# Shaping a minibinder for phosphoglycerate mutase

The surface covered by this binder is built from loops, parts of helices and a little strand, and it mixes charged, polar and aromatic side chains. It belongs to 2,3-bisphosphoglycerate-dependent phosphoglycerate mutase from Kiritimatiellales.

Target sequence: MPKTLYLVRHAKSDWNTGKADFDRPLNKRGRRDAPEMGRRLKERNALPGAIVCSPAKRARETLELLDLGIDTTDNENIYEASAGMLMEIVQDLDDRLDSAMLIGHNPAMTWLASQLTGVRIEGMPTCAIATIHLDSTHWNQAGTCPAKLLDLDYPNKPS

The binder has 63 residues and meets the target mainly through its third helix.

Starting binder: SFLVMLPIWVSEFERYSKVLAENGIDVTKLVAQFEGYLKDPLKNRSSIKDLYEDVREMYEKLV

A model of the two together, with the target as the first chain:
Amino acid sequence: MPKTLYLVRHAKSDWNTGKADFDRPLNKRGRRDAPEMGRRLKERNALPGAIVCSPAKRARETLELLDLGIDTTDNENIYEASAGMLMEIVQDLDDRLDSAMLIGHNPAMTWLASQLTGVRIEGMPTCAIATIHLDSTHWNQAGTCPAKLLDLDYPNKPS
Amino acid sequence: SFLVMLPIWVSEFERYSKVLAENGIDVTKLVAQFEGYLKDPLKNRSSIKDLYEDVREMYEKLV
Repeated sequence: MPKTLYLVRHAKSDWNTGKADFDRPLNKRGRRDAPEMGRRLKERNALPGAIVCSPAKRARETLELLDLGIDTTDNENIYEASAGMLMEIVQDLDDRLDSAMLIGHNPAMTWLASQLTGVRIEGMPTCAIATIHLDSTHWNQAGTCPAKLLDLDYPNKPS
Repeated sequence: SFLVMLPIWVSEFERYSKVLAENGIDVTKLVAQFEGYLKDPLKNRSSIKDLYEDVREMYEKLV
């Protein structure tokens, strides 16, 4: 089966808490936006087979508020990852999965989406979800197989 | 790449912050956070980008 990859940038974070960077939480806007994006995924039955999430608080809170009910692992390498590190994580996914979601951070998340698809993406907004079709039955072909950006959804997207 | 873009984001952040402050928006804590992240930019790359974007958005809403 061809693979579907969902790339998610965490929702908007709060700069006024005095917490360490790893522990910086979502702000009010982020806590409103993440449930809405989860609702959109559920409405169109776009649920990944597994989720790999950055352990940073802002990413974990985004995951919680998406409320997808999907098996999740934390991967510490997503926190402060380069796009190359994210590509390696995708390439190491289990081929029994037909789809997977990564939740992480810019700029690496945007650059990975652009690198996979060849589409110039100037920046994924907070809580954006890029849906990518990989024309391969093997995750380890990510980055070399043909790939298409099927959708880039985000809070307050103009109609 | 991050290292190519970082000087641009630093320069723009400084400009946006100055304009925001001149217009009565207290950016003192945000500037201090940004300067703190710059002490180890590779460790803090995601937060540098996040904070730059949020300050740019504040600036854009002002103008």

All structures here are predicted, and effects on binding are computed from them rather than measured. Each step makes one mutation in the reference, the best binder so far, beginning with the starting sequence.

## 1. Position 47

How does glutamate in place of Ser47 stack up against the reference on predicted binding? It falls behind and is dropped.

This third-helix serine hydrogen-bonds to target Asp21, Arg24 and Arg58. With glutamate, the binder cannot be placed reliably, perhaps because the longer, acidic side chain crowds the site and repels that aspartate.

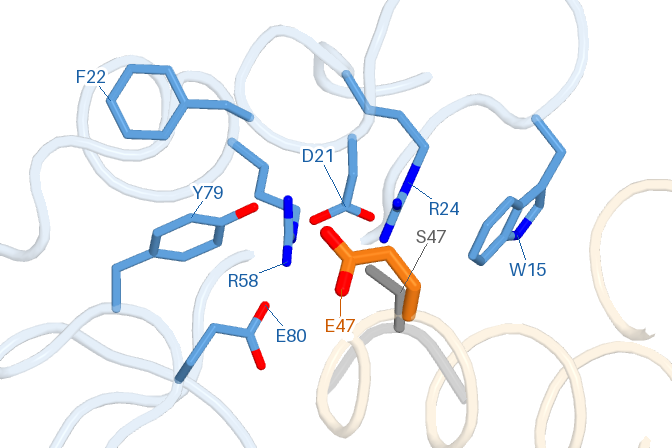
Glutamate (orange) in place of Ser47 (gray), overlaid on the reference pose, with target residues (blue) including Asp21, Arg24 and Arg58. Each close-up shows one of several predicted models, with close polar atoms joined by dashes; the text counts only contacts that most of the models share.

## 2. Position 45

Consider lysine in place of Arg45. Does it raise, lower or preserve modelled binding? It lowers it, so arginine stays.

From the third helix, arginine makes a backbone hydrogen bond to target Glu80. The lysine complex is too uncertain to interpret, but positive charge alone seems insufficient.

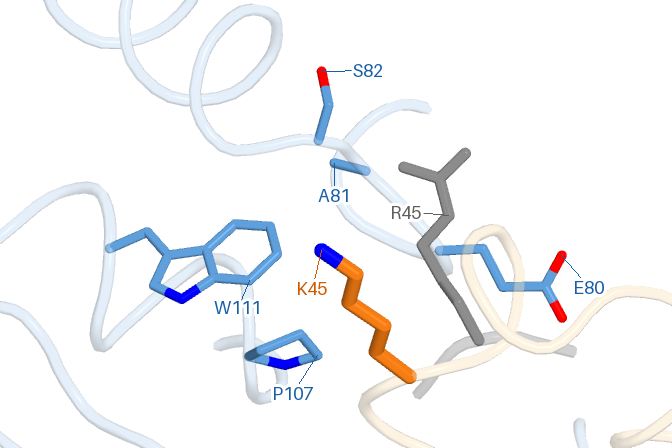
Lysine in place of Arg45, near target Glu80, Ala81 and Ser82.

## 3. Position 43

Is predicted binding preserved with valine in place of Lys43? No, it is reduced, and the reference stands.

Lysine only grazes target Glu80, yet the variant has no dependable placement. Contacts do not explain this; valine's branching near the backbone may suit the third helix poorly.

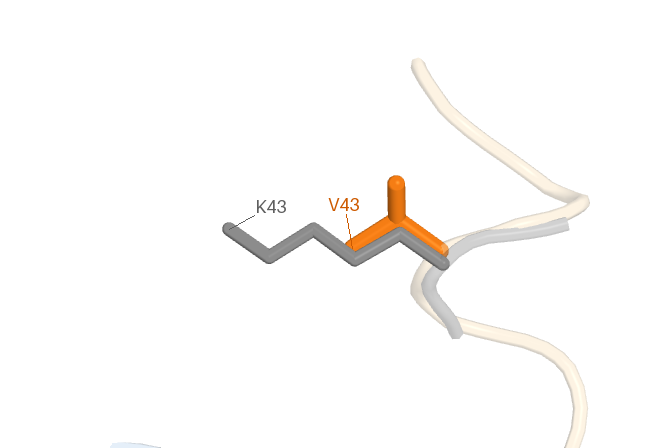
Valine in place of Lys43, with no target residue close enough to draw.

## 4. Position 49

Does phenylalanine in place of Lys49 raise, lower or preserve computed binding? It raises it greatly, and this variant becomes the reference.

Both side chains rest against target Asn106 and Pro107. An aromatic ring probably suits the proline's nonpolar face better and avoids partly burying a charge. The gain comes even though binder Asp50 loses its salt bridge to target Arg58.

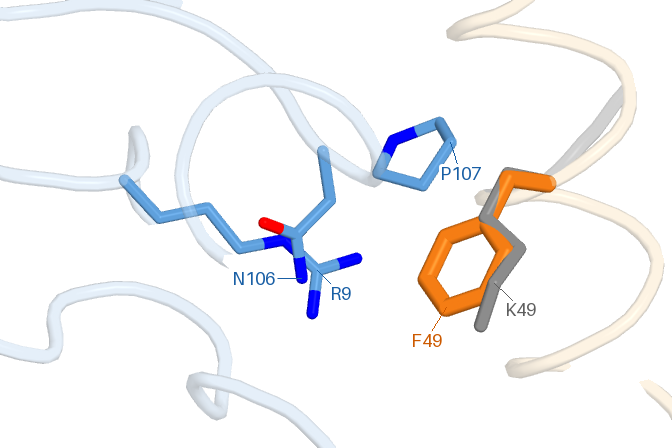
Phenylalanine in place of Lys49, with target Arg9, Asn106 and Pro107.

## 5. Position 51

How does phenylalanine in place of Leu51 compare with the reference? Its predicted binding is weaker, so leucine stays.

Either residue contacts target Trp15, but the larger ring seems to disturb its neighbours. Binder Tyr37 loses contact with target Trp15 and Arg24, while binder Asp50 regains target Arg58 but loses its hydrogen bond to target His10.

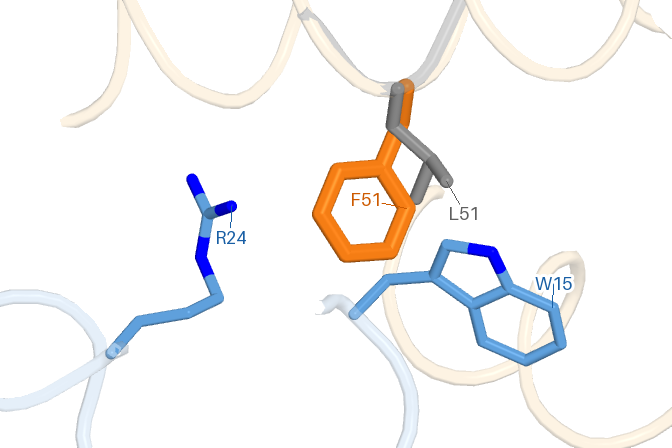
Phenylalanine in place of Leu51, beside target Trp15 and Arg24.

## 6. Position 50

Consider valine in place of Asp50. What happens to modelled binding? It drops sharply, and the mutation is discarded.

Aspartate forms salt bridges with target Arg9 and Arg24, hydrogen-bonds to target His10 and lies against target Trp15. Valine offers neither charge nor side-chain hydrogen bonds, which likely explains why no reliable complex emerges.

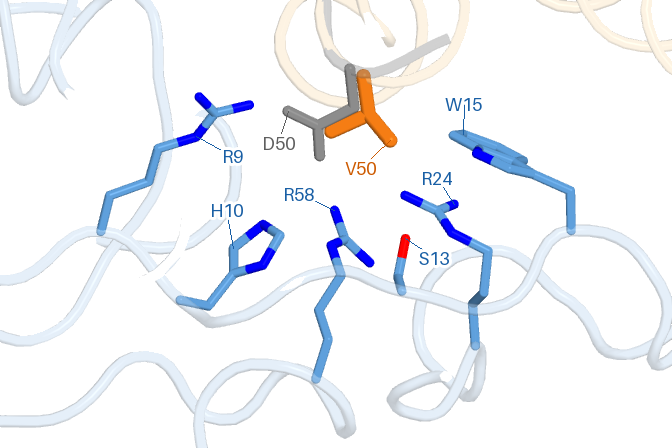
Valine in place of Asp50, overlaid on the reference pose, among target Arg9, His10, Arg24 and Arg58.

## 7. Position 46

Is computed binding preserved with leucine in place of Ser46? No, it is greatly reduced, so serine stays.

Serine tucks against target His105 and hydrogen-bonds to target Arg58 and Glu80. Leucine leaves the binder's placement uncertain and is probably too bulky and nonpolar for this spot.

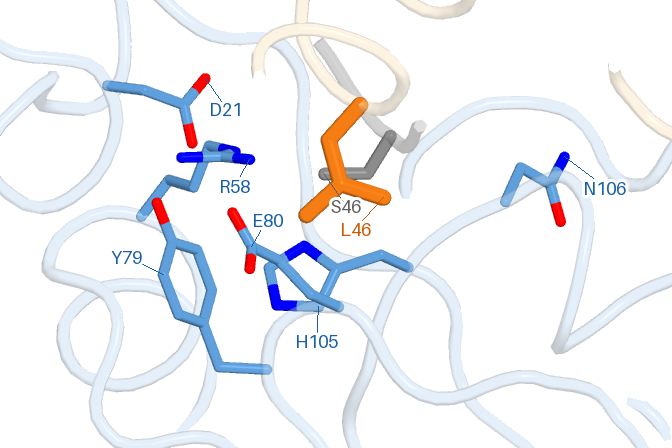
Leucine in place of Ser46, with target Arg58, Glu80 and His105.

## 8. Position 54

Does glutamine in place of Asp54 raise, lower or preserve predicted binding? It lowers it and is not kept.

The salt bridge to target Lys12 becomes a hydrogen bond, and the hydrogen bond to target Trp15 becomes simple packing, apparently a poor exchange. Binder Tyr37 also loses its packing against target Asp21 and its bond to target Arg24.

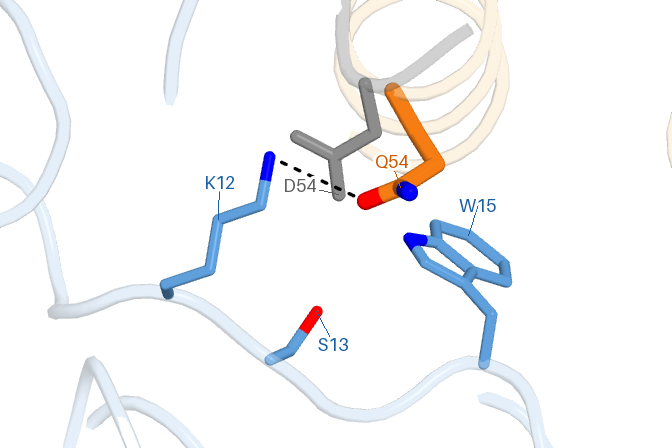
Glutamine in place of Asp54, near target Lys12, Ser13 and Trp15.

## 9. Position 47

How does alanine in place of Ser47 stack up on modelled binding? It comes out ahead and becomes the reference.

Serine's hydrogen bonds to target Asp21 and Arg24 give way to light contacts, and binder Tyr37 loses its hold on the same residues. However, binder Asp50 recovers its salt bridge to target Arg58, and binder Phe2 meets target Pro107. Taken with the glutamate result, this suggests that small size matters more here than hydrogen bonding.

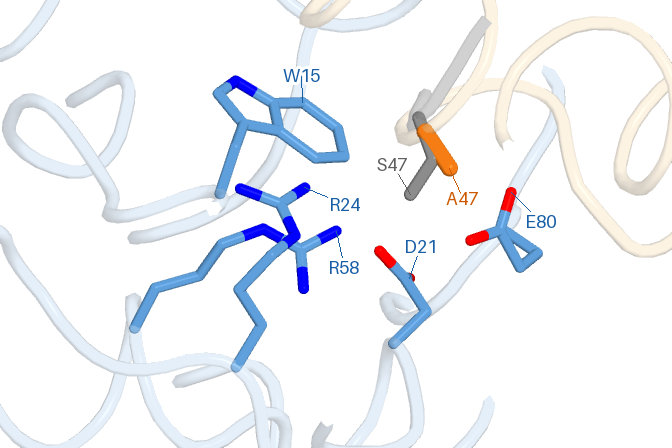
Alanine in place of Ser47, with target Asp21, Arg24 and Arg58.

## 10. Position 30

Consider isoleucine in place of Leu30. Does expected binding rise, fall or hold? It falls, so leucine stays.

Leucine reaches from the second helix to target Trp15, whereas isoleucine makes no lasting target contact. The two are equal in size, so shape is the likely cause.

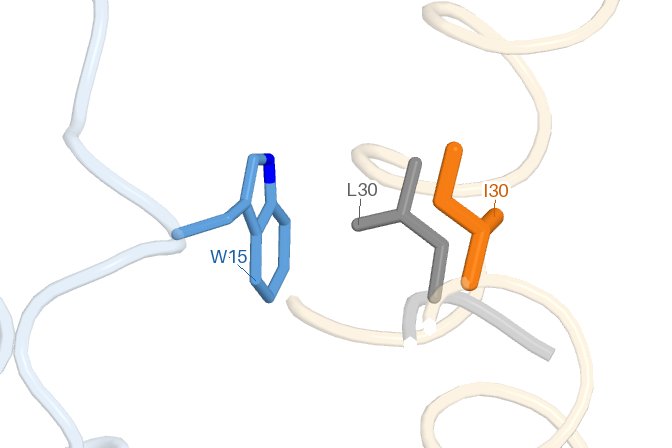
Isoleucine in place of Leu30, with target Trp15.

## 11. Position 54

Is predicted binding preserved with histidine in place of Asp54? It is preserved and improved, giving a new reference.

Like glutamine, histidine trades the salt bridge with target Lys12 for a hydrogen bond, but it lies against both that lysine and target Trp15. Its flat ring may supply packing that glutamine cannot. Meanwhile, binder Ala47 settles against target Asp21, and binder Leu30 eases away from the tryptophan.

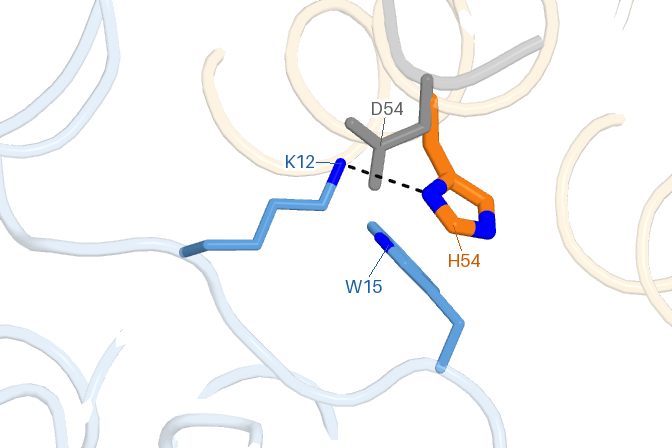
Histidine in place of Asp54, beside target Lys12 and Trp15.

## 12. Position 37

Does arginine in place of Tyr37 raise, lower or preserve computed binding? It lowers it and is set aside.

This second-helix tyrosine leans on target Trp15, while arginine merely brushes target Asp21. Losing the ring appears to loosen the surroundings: binder Ala47 leaves that aspartate, and binder Asp50 and His54 lose hydrogen bonds to target His10 and Lys12, respectively.

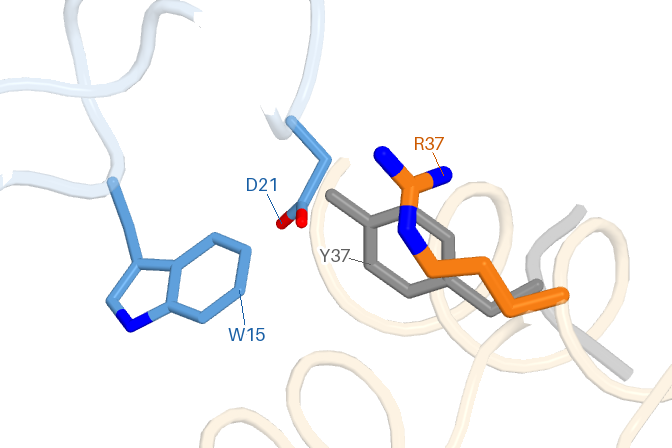
Arginine in place of Tyr37, with target Trp15 and Asp21.

## 13. Position 53

Where does valine in place of Glu53 stand on predicted binding? It is far behind the reference, so glutamate stays.

Glutamate forms a salt bridge with target Arg9, whereas the short, neutral valine finds no steady partner. The damage seems to spread, as binder Glu57 loses its salt bridge to target Arg29, binder His54 its hydrogen bond to target Lys12, and binder Phe2 its contact with target Pro107.

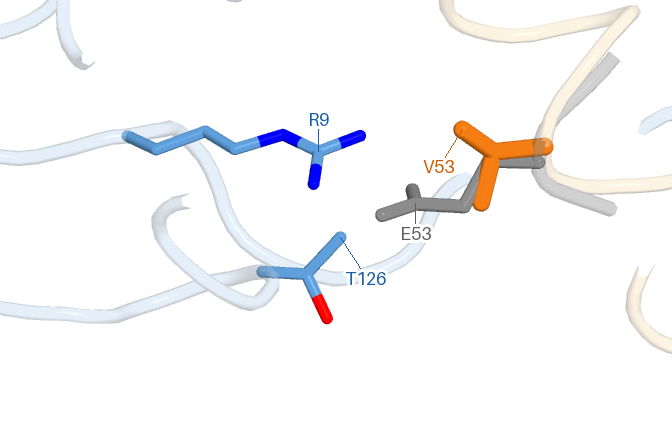
Valine in place of Glu53, with target Arg9 and Thr126.

## 14. Position 45

Consider phenylalanine in place of Arg45. Does it raise, lower or preserve modelled binding? It lowers it, and the reference stands.

Arginine hydrogen-bonds to target Glu80, including its backbone, and touches target Ser82. Phenylalanine instead meets target Pro107 and Trp111, while binder Phe2 loses that proline. Since lysine also falls short, arginine's particular hydrogen bonding probably matters.

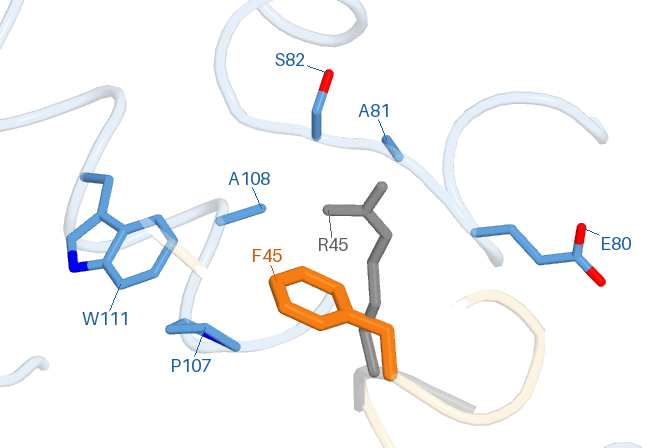
Phenylalanine in place of Arg45, with target Glu80, Ser82, Pro107 and Trp111.

## 15. Position 44

Is predicted binding preserved with histidine in place of Asn44? Yes, essentially, though the mutation is not carried forward.

Asparagine only skims target Glu80, and histidine has no persistent contact, suggesting a peripheral position. Binder Phe2 slips off target Pro107 at little apparent cost.

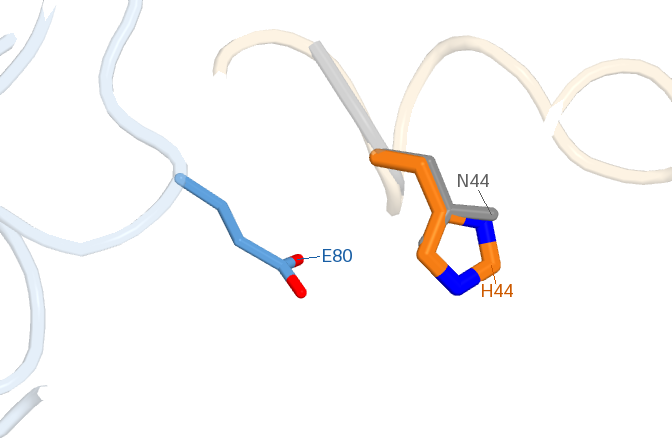
Histidine in place of Asn44, near target Glu80.

## 16. Position 51

Does tyrosine in place of Leu51 raise, lower or preserve expected binding? It lowers it, so leucine remains.

Tyrosine still contacts target Trp15, and binder Leu30 returns to that ring. But binder Tyr37 shifts from there to target Asp21, and binder Ser46 loses its hydrogen bond to target Arg58. As with phenylalanine, extra bulk seems to displace useful neighbours.

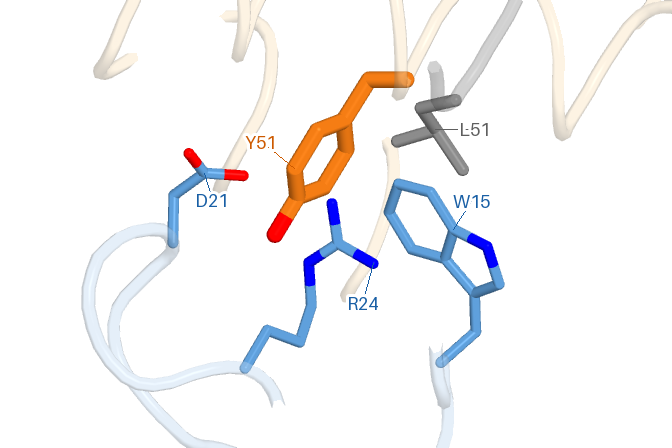
Tyrosine in place of Leu51, with target Trp15, Asp21 and Arg24.

## 17. Position 43

How does asparagine in place of Lys43 compare on computed binding? It is roughly level, and the reference is unchanged.

Both residues make only glancing contact with target Glu80. Lysine's charge therefore looks dispensable, and valine's earlier loss may reflect its shape or nonpolar character.

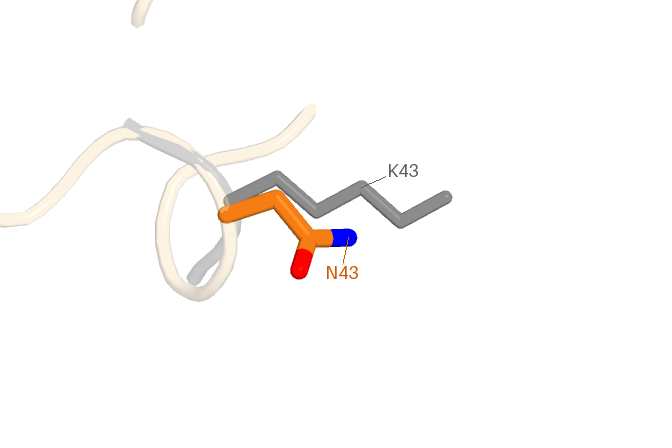
Asparagine in place of Lys43, with no target residue near enough to show.

## 18. Position 50

Consider valine in place of Asp50, now in the current reference. How does predicted binding respond? It falls steeply, and aspartate stays.

Here aspartate pairs with target Arg9, Arg24 and Arg58 and also contacts target His10 and Trp15. Valine again yields no trustworthy placement, so the intervening gains apparently cannot replace this charge.

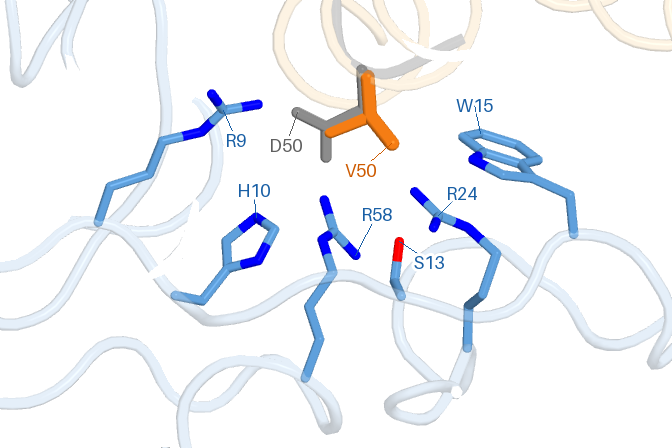
Valine in place of Asp50, overlaid on the reference pose, with target Arg9, His10, Trp15, Arg24 and Arg58.

## 19. Position 30

Is modelled binding preserved with phenylalanine in place of Leu30? Yes, it is about the same, and leucine is retained.

By now leucine scarcely reaches target Trp15, and phenylalanine does likewise. The position may matter less than when isoleucine removed a firmer contact.

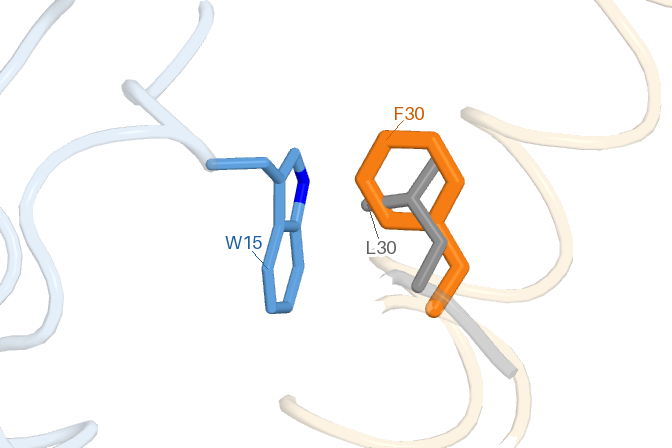
Phenylalanine in place of Leu30, with target Trp15.

## The resulting design

The best design overall comes from step 11. It carries alanine in place of Ser47, phenylalanine in place of Lys49 and histidine in place of Asp54, and its predicted binding is far better than the start's, with a confidently modelled interface.

Final binder: SFLVMLPIWVSEFERYSKVLAENGIDVTKLVAQFEGYLKDPLKNRSAIFDLYEHVREMYEKLV

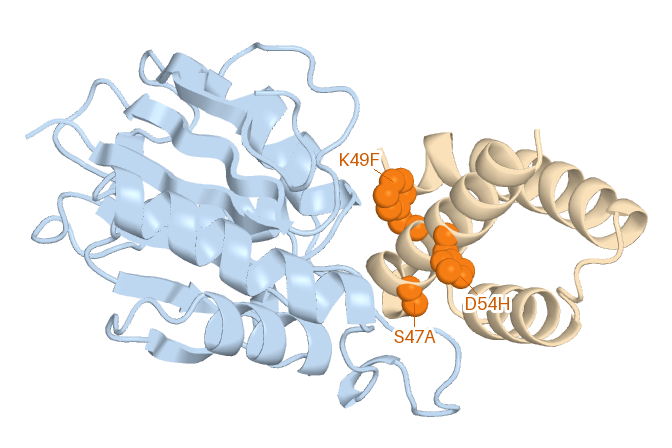
The whole final complex, with the target pale blue, the binder pale orange and side chains that differ from the start as orange spheres.

## What this target wants

The predictions favor a helix that presents acidic side chains to the target's arginines. Binder Asp50 engages target Arg9, Arg24 and Arg58, and binder Glu53 also pairs with target Arg9. Nearby, they favor a small hydrogen-bonding serine at binder position 46 and arginine at 45, both facing target Glu80.

Around this polar core, the models prefer closely fitted packing from the binder: alanine at 47, phenylalanine at 49 against target Pro107, and Tyr37, Leu51 and His54 around target Trp15. Binder Phe2, Met5 and Trp9 cover target Trp111, though no step tests them.

The largest predicted losses come from nonpolar replacements at binder positions 46, 50 and 53. The predictions also argue against glutamate at 47, aromatic bulk at 51, glutamine at 54, arginine at 37, and lysine or phenylalanine at 45. Positions 30, 43 and 44 allow some freedom, but even there, isoleucine at 30 and valine at 43 are expected to weaken binding.